# Fitting an antibody to an HPt domain-containing protein

Our target is an HPt domain-containing protein from unclassified Bacteroidota, possibly a single domain of it: MSFNKKYDLAQLIDAVGTGDDLKRMLGIFAESTPKILASLNDNYINNNLDGVAESAHKLKATIDILKIAELQVVIRKMDRLPTVIENQDDLPQMINTTNTIMNQVISEIQTTYL

We start from this antibody Fv: VH: EVQLVESGGGLIQPGGSLRLSCAASGLTLSNSDMSWVRQAPGKGLEWVSVILPDGFTFYADSVKGRFTISRDNSKNTLYLQMNSLRAEDTAVYYCARLGGRKSSWGQGTLVTVSS VL: DIQMTQSPSSLSASVGDRVTITCQASQDIGISLNWYQQKPGKAPKLLIYDATFLQTGVPSRFSGSGSGTDFTFTISSLQPEDIATYYCQQSSLYPATFGQGTRLEIK

The predicted pose of the binder on its target:
């Protein structure tokens, strides 16, 4: 089943409410996530699998909280590098998917809530 | 080679305040979701709080409004500020990176809340 | 909040036995489940993450399975050093709740 919206705030709202705390947390997400993506991309370009996994790990909790379903499997595959080395086979596609979807989510949140 | 060392535990009266510290080495705290987990004597593990790399914080309902998690990136140190302490807060407090291949736990610091 | 229910709460088994511990989540957590071992007087240690993945350095006799709401932890051939309390913990939603634990003893 496919949804038009790439994220869902229900779990975050349940945790922090709908007021200033929600807006502040979404602001933190919009500010920090581009920096984490830059690190992910730099580590990928430099063939630093440990760094790719570290950057993926930073994103995992936020992806789960915002229910960015298309990235849940992808981010975990990257987080398991280099231990599960077979995941490197799909790494270019996983990097591209992560950038595409996270940038879309950031833009939608900035437009809608910030 | 990751080491997490908690400190700041001790005996405190109900209503008091205490600040726990967790010094990290071999791990950069700003790159990790870091948690406090507590264990009352003879009881199971209870998740207390987390701070994410991007600064999001979450708390168990039992401590919300009384406890504050924070970190100092320049000192690579995690903190738990505990206010309005109650007897039921008596526990060994662990700092931990939960789950994933880089999971790590400190050895804990005991907080006893008693008259 | 997601409730995590472990079964059994305590268990006694002989060396060489197959040991099974179950964990049930009150809602779907996908594969976001970890298993920890805590030996008396020690901090917990991660054995299995993301339901099935063995942590580095953990003996292959330990395994995990399941997804959704029902998870199983297995020791294929119990060893004397496996005396511990075992906890499941979900990482799908904060609060990142633990099960109540399973105390394992050797007969």
């Amino acid at each position: 089943m496919s949804f038009n919206k790439k994220y869902d705030l229900a779990q975050l709202i349940d945790a922090v409410g709908t007021g200033d705390d929600l807006k502040r947390m979404l602001g933190i997400f919009a500010e920090s996530t581009p920096k984490i993506l830059a690190s992910l991309n730099d580590n990928y370009i430099n063939n630093n699998l440990d760094g790719v996994a570290e950057s993926a790990h930073k994103l995992k909790a936020t992806i789960d909280i915002l229910k960015i379903a298309e990235l849940q499997v992808v981010i975990r595959k990257m987080d398991r590098l280099p231990t599960v080395i077979e995941n490197q086979d799909d790494l270019p596609q996983m990097i591209n998917t992560t950038n595409t979807i996270m940038n879309q989510v950031i833009s939608e949140i900035q437009t809608t809530y910030l | 080679e990751v080491q997490l060392v908690e400190s700041g535990g001790g005996l405190i009266q109900p209503g008091g305040s205490l600040r726990l510290s967790c010094a990290a080495s071999g791990l950069t705290l700003s790159n990790s979701d870091m948690s406090w987990v507590r264990q009352a004597p003879g009881k199971g593990l209870e998740w207390v709080s987390v701070i994410l790399p991007d600064g999001f914080t979450f708390y168990a309902d039992s401590v919300k409004g009384r406890f504050t998690i924070s970190r100092d990136n320049s000192k690579n140190t995690l903190y738990l500020q505990m206010n309005s302490l109650r007897a039921e807060d008596t526990a060994v407090y662990y700092c931990a990176r939960l789950g994933g291949r880089k999971s790590s736990w400190g050895q804990g610091t005991l907080v006893t809340v008693s008259s | 909040d997601i409730q995590m229910t472990q079964s059994p709460s305590s268990l006694s088994a002989s060396v060489g036995d197959r040991v099974t511990i179950t964990c049930q989540a009150s809602q779907d957590i996908g594969i976001s489940l970890n298993w920890y071992q805590q030996k008396p007087g020690k901090a917990p240690k991660l054995l299995i993450y993301d339901a099935t993945f063995l942590q580095t350095g953990v003996p292959s006799r330990f395994s995990g399975s399941g997804s959704g709401t029902d998870f199983t932890f297995t020791i294929s051939s119990l060893q004397p050093e496996d005396i511990a309390t075992y906890y499941c913990q979900q990482s799908s939603l904060y609060p990142a709740t633990f099960g109540q634990g399973t105390r394992l003893e050797i007969k």

The site is mostly helical. It includes hydrophobic target residues such as Leu12, Met25, Ile28 and Ile65, and charged ones such as Glu54, Asp64, Arg76 and Arg80. Numbering runs sequentially along each chain, rather than by an antibody scheme.

All the structures and binding effects here come from computation, not experiment. Each step mutates the best design so far, which we call the reference.

## The CDR3 loops and their neighbors

We begin with heavy-chain Arg97Leu, in CDR-H3, which is predicted to diminish binding. Arginine forms a salt bridge with target Glu54 and lies against target His57, whereas leucine only grazes the histidine. Heavy-chain Asp33 also loses its hydrogen bond to that histidine. Arginine's charge and reach probably both matter, and we keep it.

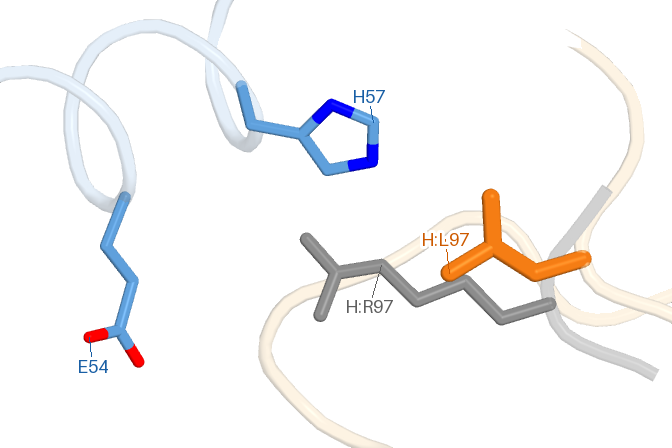
Heavy-chain Arg97Leu, with the old side chain gray, the new one orange, and target Glu54 and His57 blue. These views use one predicted model apiece and draw its polar contacts as dashes; the discussion ignores those that don't recur across predictions.

Next, light-chain Ser91Asp + Leu93Asn, in CDR-L3, is predicted to boost binding. Leucine simply rests on target Gln11, while asparagine keeps that contact and hydrogen bonds to target Gln11 and Lys67. Asp91, like the serine before it, makes only faint contact. The new hydrogen bonds are a plausible cause, though neither mutation is tested alone. This pair enters the reference.

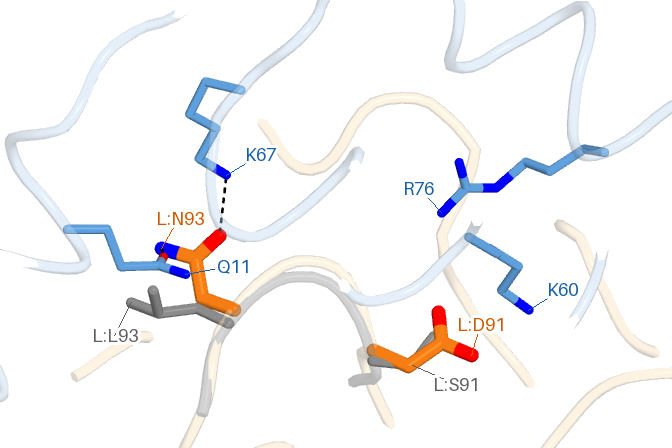
Light-chain Ser91Asp + Leu93Asn with target Gln11, Lys60, Lys67 and Arg76.

With heavy-chain Arg97Leu + light-chain Ser32Asp, the prediction is diminished binding. Position 97 now only brushes target His57 with either side chain. In CDR-L1, aspartate turns serine's hydrogen bond with target Arg76 into a salt bridge, but sits close to target Asp64, where repulsion may outweigh the gain. The reference stays.

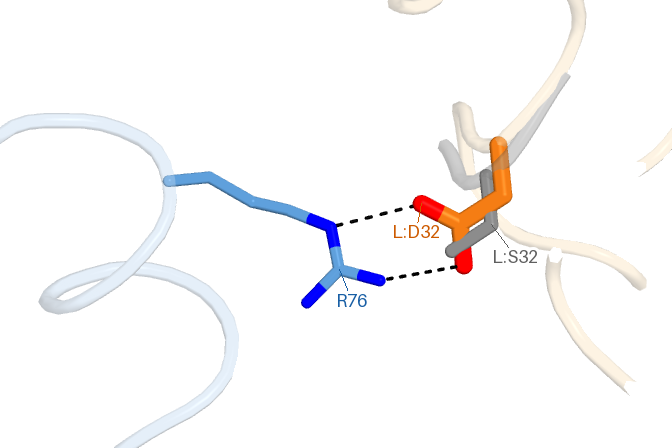
Light-chain Ser32Asp beside target Arg76.

Light-chain Phe53Asn + Tyr94Ser is predicted to diminish binding sharply. The CDR-L2 phenylalanine covers target Arg80 and Val84, which asparagine hardly reaches. Serine makes a backbone hydrogen bond to target Gln11 but gives up tyrosine's packing on target Ile65. Some added heavy-chain packing apparently cannot replace the rings, so we retain both.

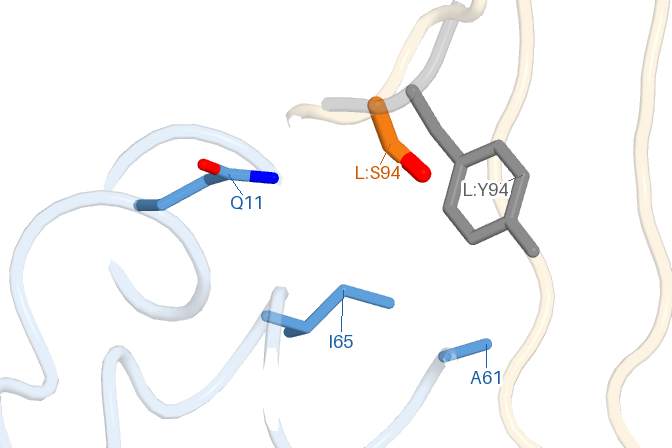
Light-chain Tyr94Ser with target Gln11, Ala61 and Ile65.

## The surfaces around target Ile65 and Arg80

Combining heavy-chain Asn31Lys + Asp33Ser + Phe58Met with light-chain Asn93Ser is predicted to diminish binding. In CDR-H1, Lys31 loses the hydrogen bonds to target Glu54 and Lys58, while position 33 remains marginal. In CDR-H2, Met58 holds target Ile65 but releases Leu12 and Ala15, and light-chain Ser93 lets go of target Gln11. Any of these losses could contribute, and we discard the set.

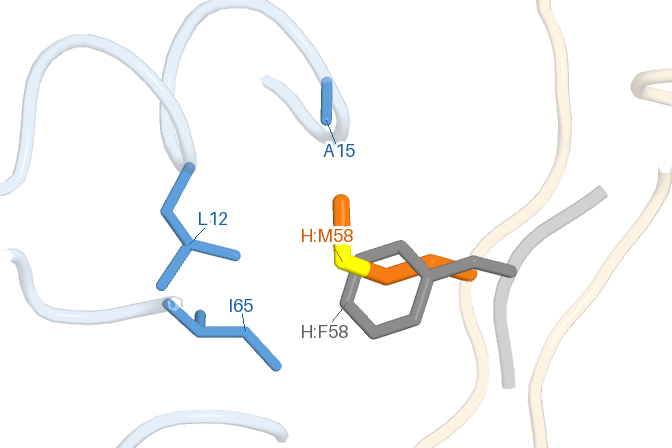
Heavy-chain Phe58Met with target Leu12, Ala15 and Ile65.

What about heavy-chain Phe58Glu alone? It is predicted to diminish binding greatly. The ring sits against target Leu12, Ala15 and Ile65, none of which can compensate a buried charge. That is a likely explanation, but the variant cannot be placed reliably, so its contacts are unknown. Phenylalanine stays.

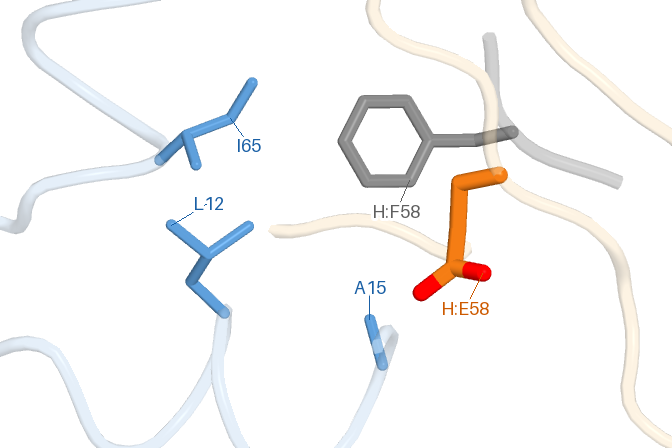
Heavy-chain Phe58Glu with target Leu12, Ala15 and Ile65.

For light-chain Phe53Lys, the prediction is also strongly diminished binding. Again we have no trustworthy model of the complex. A ring that lies on target Arg80 and Val84 becomes a positive charge, so lost packing and repulsion from the arginine are reasonable suspects. We keep the ring.

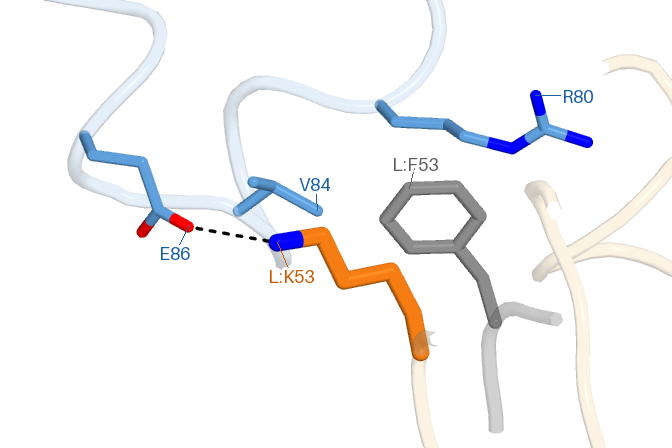
Light-chain Phe53Lys with target Arg80, Val84 and Glu86.

Heavy-chain Phe56Val + Arg101Lys with light-chain Tyr49Phe + Asp50Arg is predicted to diminish binding severely. In the reference, heavy-chain Phe56 contacts target Met25 and Ile28, and heavy-chain Arg101 pairs with the target's Asp50. Light-chain Tyr49, a framework residue, leans on target Arg80, while light-chain Asp50 forms salt bridges with target Arg76 and Arg80. Reversing that charge looks especially costly, but the variant's placement is uncertain and no mutation is isolated. None is kept.

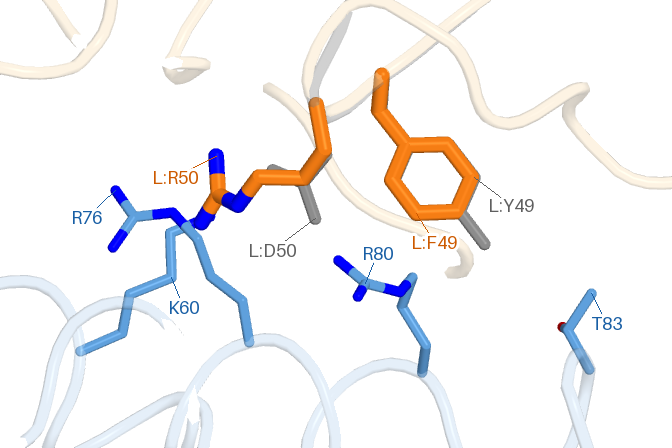
Light-chain Tyr49Phe + Asp50Arg, overlaid on the reference pose, with target Lys60, Arg76, Arg80 and Thr83.

## CDR-L3 and the CDR2 loops

Light-chain Ser92Asp is predicted to diminish binding. Both side chains merely skim target Asp64 and Lys67, and a faint contact with target Gln11 disappears, so the contacts explain little. An acid near Asp64 may be unwelcome. Serine remains.

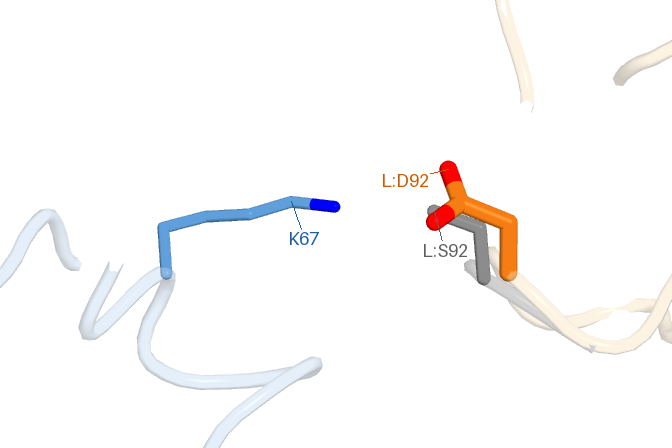
Light-chain Ser92Asp near target Lys67.

Now take heavy-chain Asp54Leu, in CDR-H2, which is predicted to boost binding. Aspartate lies against target Ile28 with no salt bridge, and leucine settles against target Ser32 instead. The benefit may come from no longer stripping water from a charge beside a hydrophobic surface. Leu54 joins the reference.

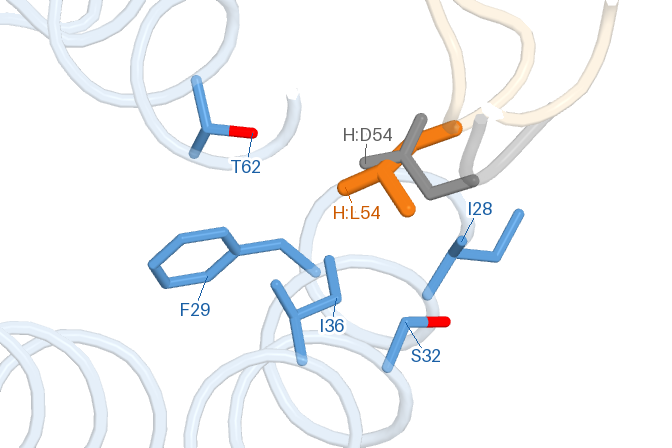
Heavy-chain Asp54Leu among target Ile28, Phe29, Ser32, Ile36 and Thr62.

Heavy-chain Asn31Glu + light-chain Asp50Trp is predicted to diminish binding markedly. Glutamate exchanges a hydrogen bond for a salt bridge with target Lys58. Tryptophan spreads over target Lys60, Arg76, Asp79 and Arg80 but forfeits the salt bridges to the arginines, and CDR-H3 loses contacts with target His57 and Asp50. Broader packing seems a poor substitute for paired charges here, and we drop both mutations.

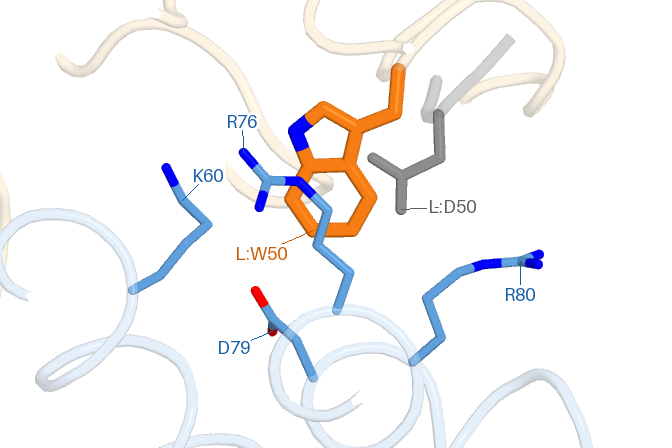
Light-chain Asp50Trp with target Lys60, Arg76, Asp79 and Arg80.

The next step, heavy-chain Leu52Glu with light-chain Phe53Met + Asp91Tyr + Tyr94Leu, is predicted to diminish binding steeply. Position 52 shifts from target Ala61 to Ile65, bringing a charge onto nonpolar surface. In the light chain, Met53 loses hold of target Arg80 and Val84, Leu94 scarcely reaches target Gln11 and Ile65, and position 91 stays peripheral. CDR-H3 loses contacts too, so the cost may be shared. The reference holds.

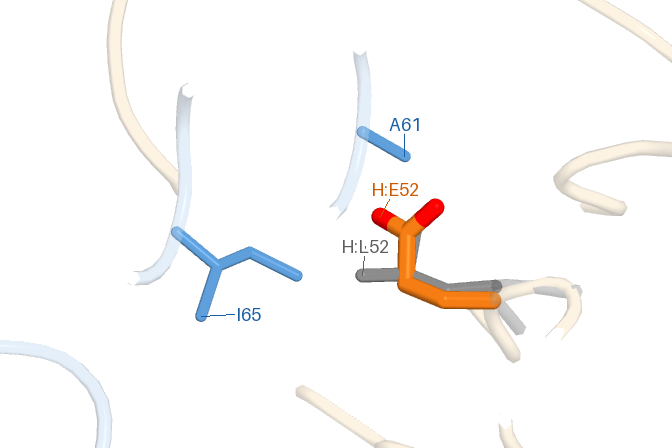
Heavy-chain Leu52Glu with target Ala61 and Ile65.

For heavy-chain Leu54Ile + Arg101Val with light-chain Ser32Tyr + Asn93Gln, binding is predicted to diminish. Ile54 adds packing on target Phe29 and Thr62, but Val101 loses the salt bridge to target Asp50 and hydrogen bonds to the backbone of target Asp79 and Leu81. Light-chain Tyr32 trades a hydrogen bond to target Arg76 for packing, and Gln93 loses the bond to target Lys67. The polar losses probably dominate, and nothing carries forward.

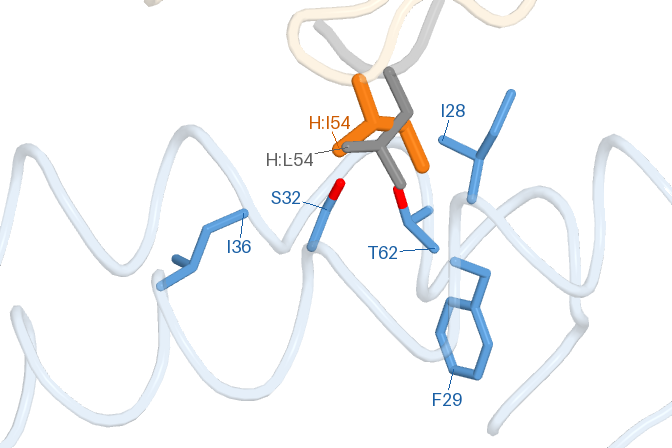
Heavy-chain Leu54Ile among target Ile28, Phe29, Ser32, Ile36 and Thr62.

Heavy-chain Leu52Phe + Pro53Phe + Phe56Leu with light-chain Ser92Ile is predicted to boost binding. Each mutated CDR-H2 position keeps its target partner and extends its reach: Phe52 adds Ile65 to Ala61, Phe53 adds Ile36 to Lys58, and Leu56 adds Leu12 and Ile65 to Met25. Light-chain Ile92 swaps a backbone hydrogen bond to target Lys67 for packing on target Asp64.

Elsewhere, heavy-chain Arg101 gains a salt bridge to target Asp79, while hydrogen bonds to target His57 and Lys58 disappear. Fuller hydrophobic coverage is a plausible explanation, but the credit belongs to the group, which forms the new reference.

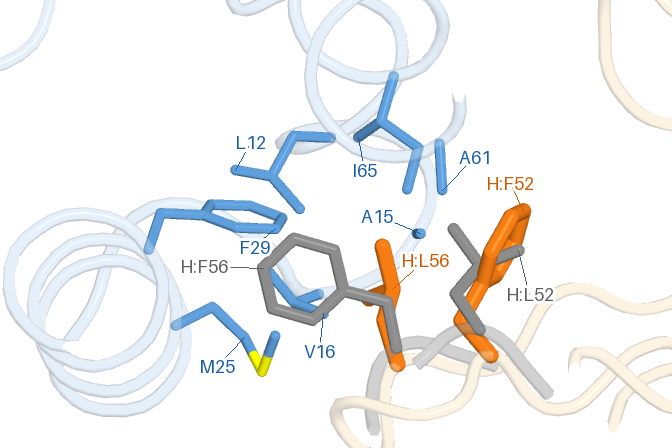
Heavy-chain Leu52Phe + Phe56Leu with target residues including Leu12, Met25, Ala61 and Ile65.

Heavy-chain Leu54Trp + light-chain Asp50Thr is predicted to diminish binding. Tryptophan reaches target Met25 and hydrogen bonds to Thr62, but leaves target Phe29 and Ser32. Threonine replaces the salt bridge to target Arg80 with hydrogen bonding. Other salt bridges come and go, so excess bulk and lost charge are only possible causes. We keep neither mutation.

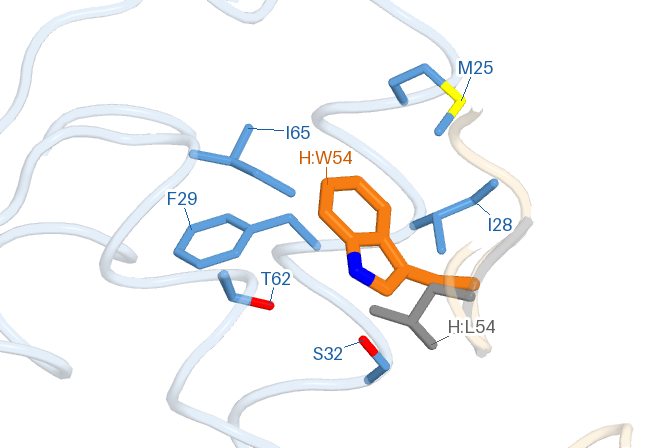
Heavy-chain Leu54Trp with target Met25, Ile28, Phe29, Ser32, Thr62 and Ile65.

Light-chain Ile92Leu is predicted to leave binding essentially unchanged. Isoleucine presses on target Asp64, whereas leucine lightly touches target Asp64, Gln72 and Arg76. That particular packing therefore seems dispensable. Isoleucine stays in the reference.

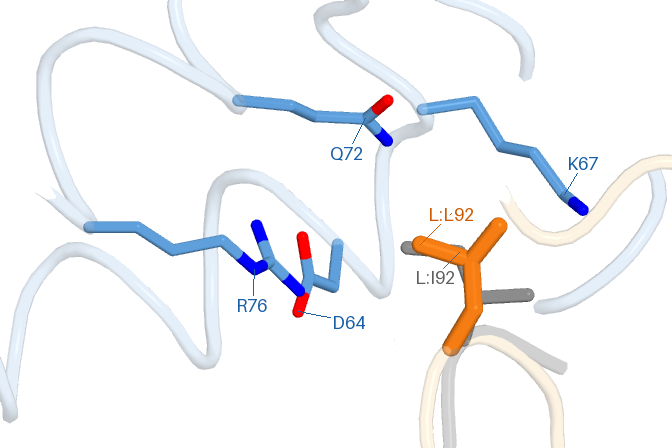
Light-chain Ile92Leu with target Asp64, Lys67, Gln72 and Arg76.

With heavy-chain Phe58Leu + light-chain Asp50Asn, the prediction is diminished binding. Phenylalanine now lies on target Gln11 and Ala15, and leucine only just reaches the alanine. Asparagine reduces the salt bridge with target Arg80 to a hydrogen bond, and CDR-H3 loses salt bridges to target Glu54 and Asp79. Even these conservative changes seem costly together, so the reference stands.

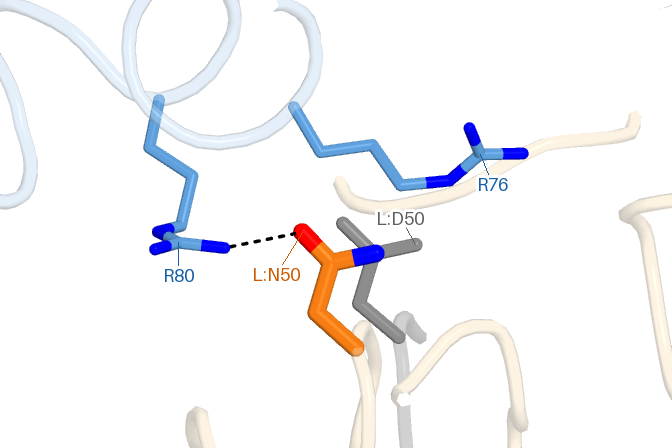
Light-chain Asp50Asn with target Arg76 and Arg80.

## The whole interface

The best design carries heavy-chain Leu52Phe + Pro53Phe + Asp54Leu + Phe56Leu and light-chain Ser91Asp + Ser92Ile + Leu93Asn. Together they are predicted to boost binding greatly over the start, and the interface is modelled with confidence.

Here is its sequence: VH: EVQLVESGGGLIQPGGSLRLSCAASGLTLSNSDMSWVRQAPGKGLEWVSVIFFLGLTFYADSVKGRFTISRDNSKNTLYLQMNSLRAEDTAVYYCARLGGRKSSWGQGTLVTVSS VL: DIQMTQSPSSLSASVGDRVTITCQASQDIGISLNWYQQKPGKAPKLLIYDATFLQTGVPSRFSGSGSGTDFTFTISSLQPEDIATYYCQQDINYPATFGQGTRLEIK

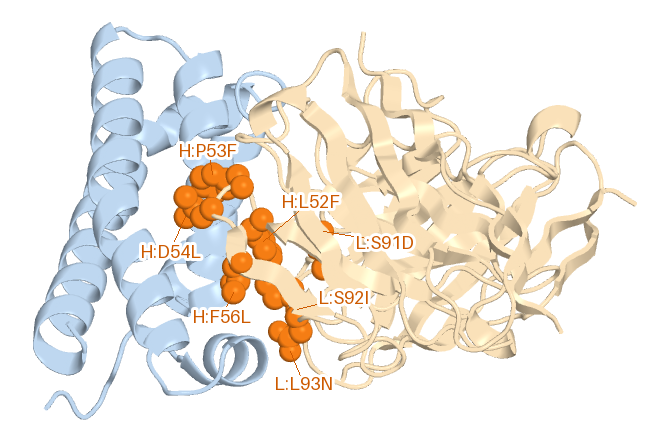
The final complex, with the target pale blue, the binder pale orange and side chains that differ from the start as orange spheres.

So what does this target want? The predictions favor a hydrophobic CDR-H2, with phenylalanine at heavy-chain 52, 53 and 58 and leucine at 54 and 56, covering the surface around target Leu12, Met25, Ile28 and Ile65. They disfavor acids at 54 and 58. In CDR-H3 they favor keeping Arg97, although its initial contacts fade, and the best design retains Arg101 and Lys102 facing the target's acids.

In the light chain, the favored arrangement surrounds target Arg80 with acidic Asp50 and aromatic Tyr49 and Phe53, while Ser32, Asn93 and the backbone of Tyr94 supply hydrogen bonds. Among these, only Phe53 is tested alone. Position 92 accepts isoleucine or leucine. The predictions argue against an acid at light-chain 92, a positive charge beside target Arg80, and trading salt bridges for bulk.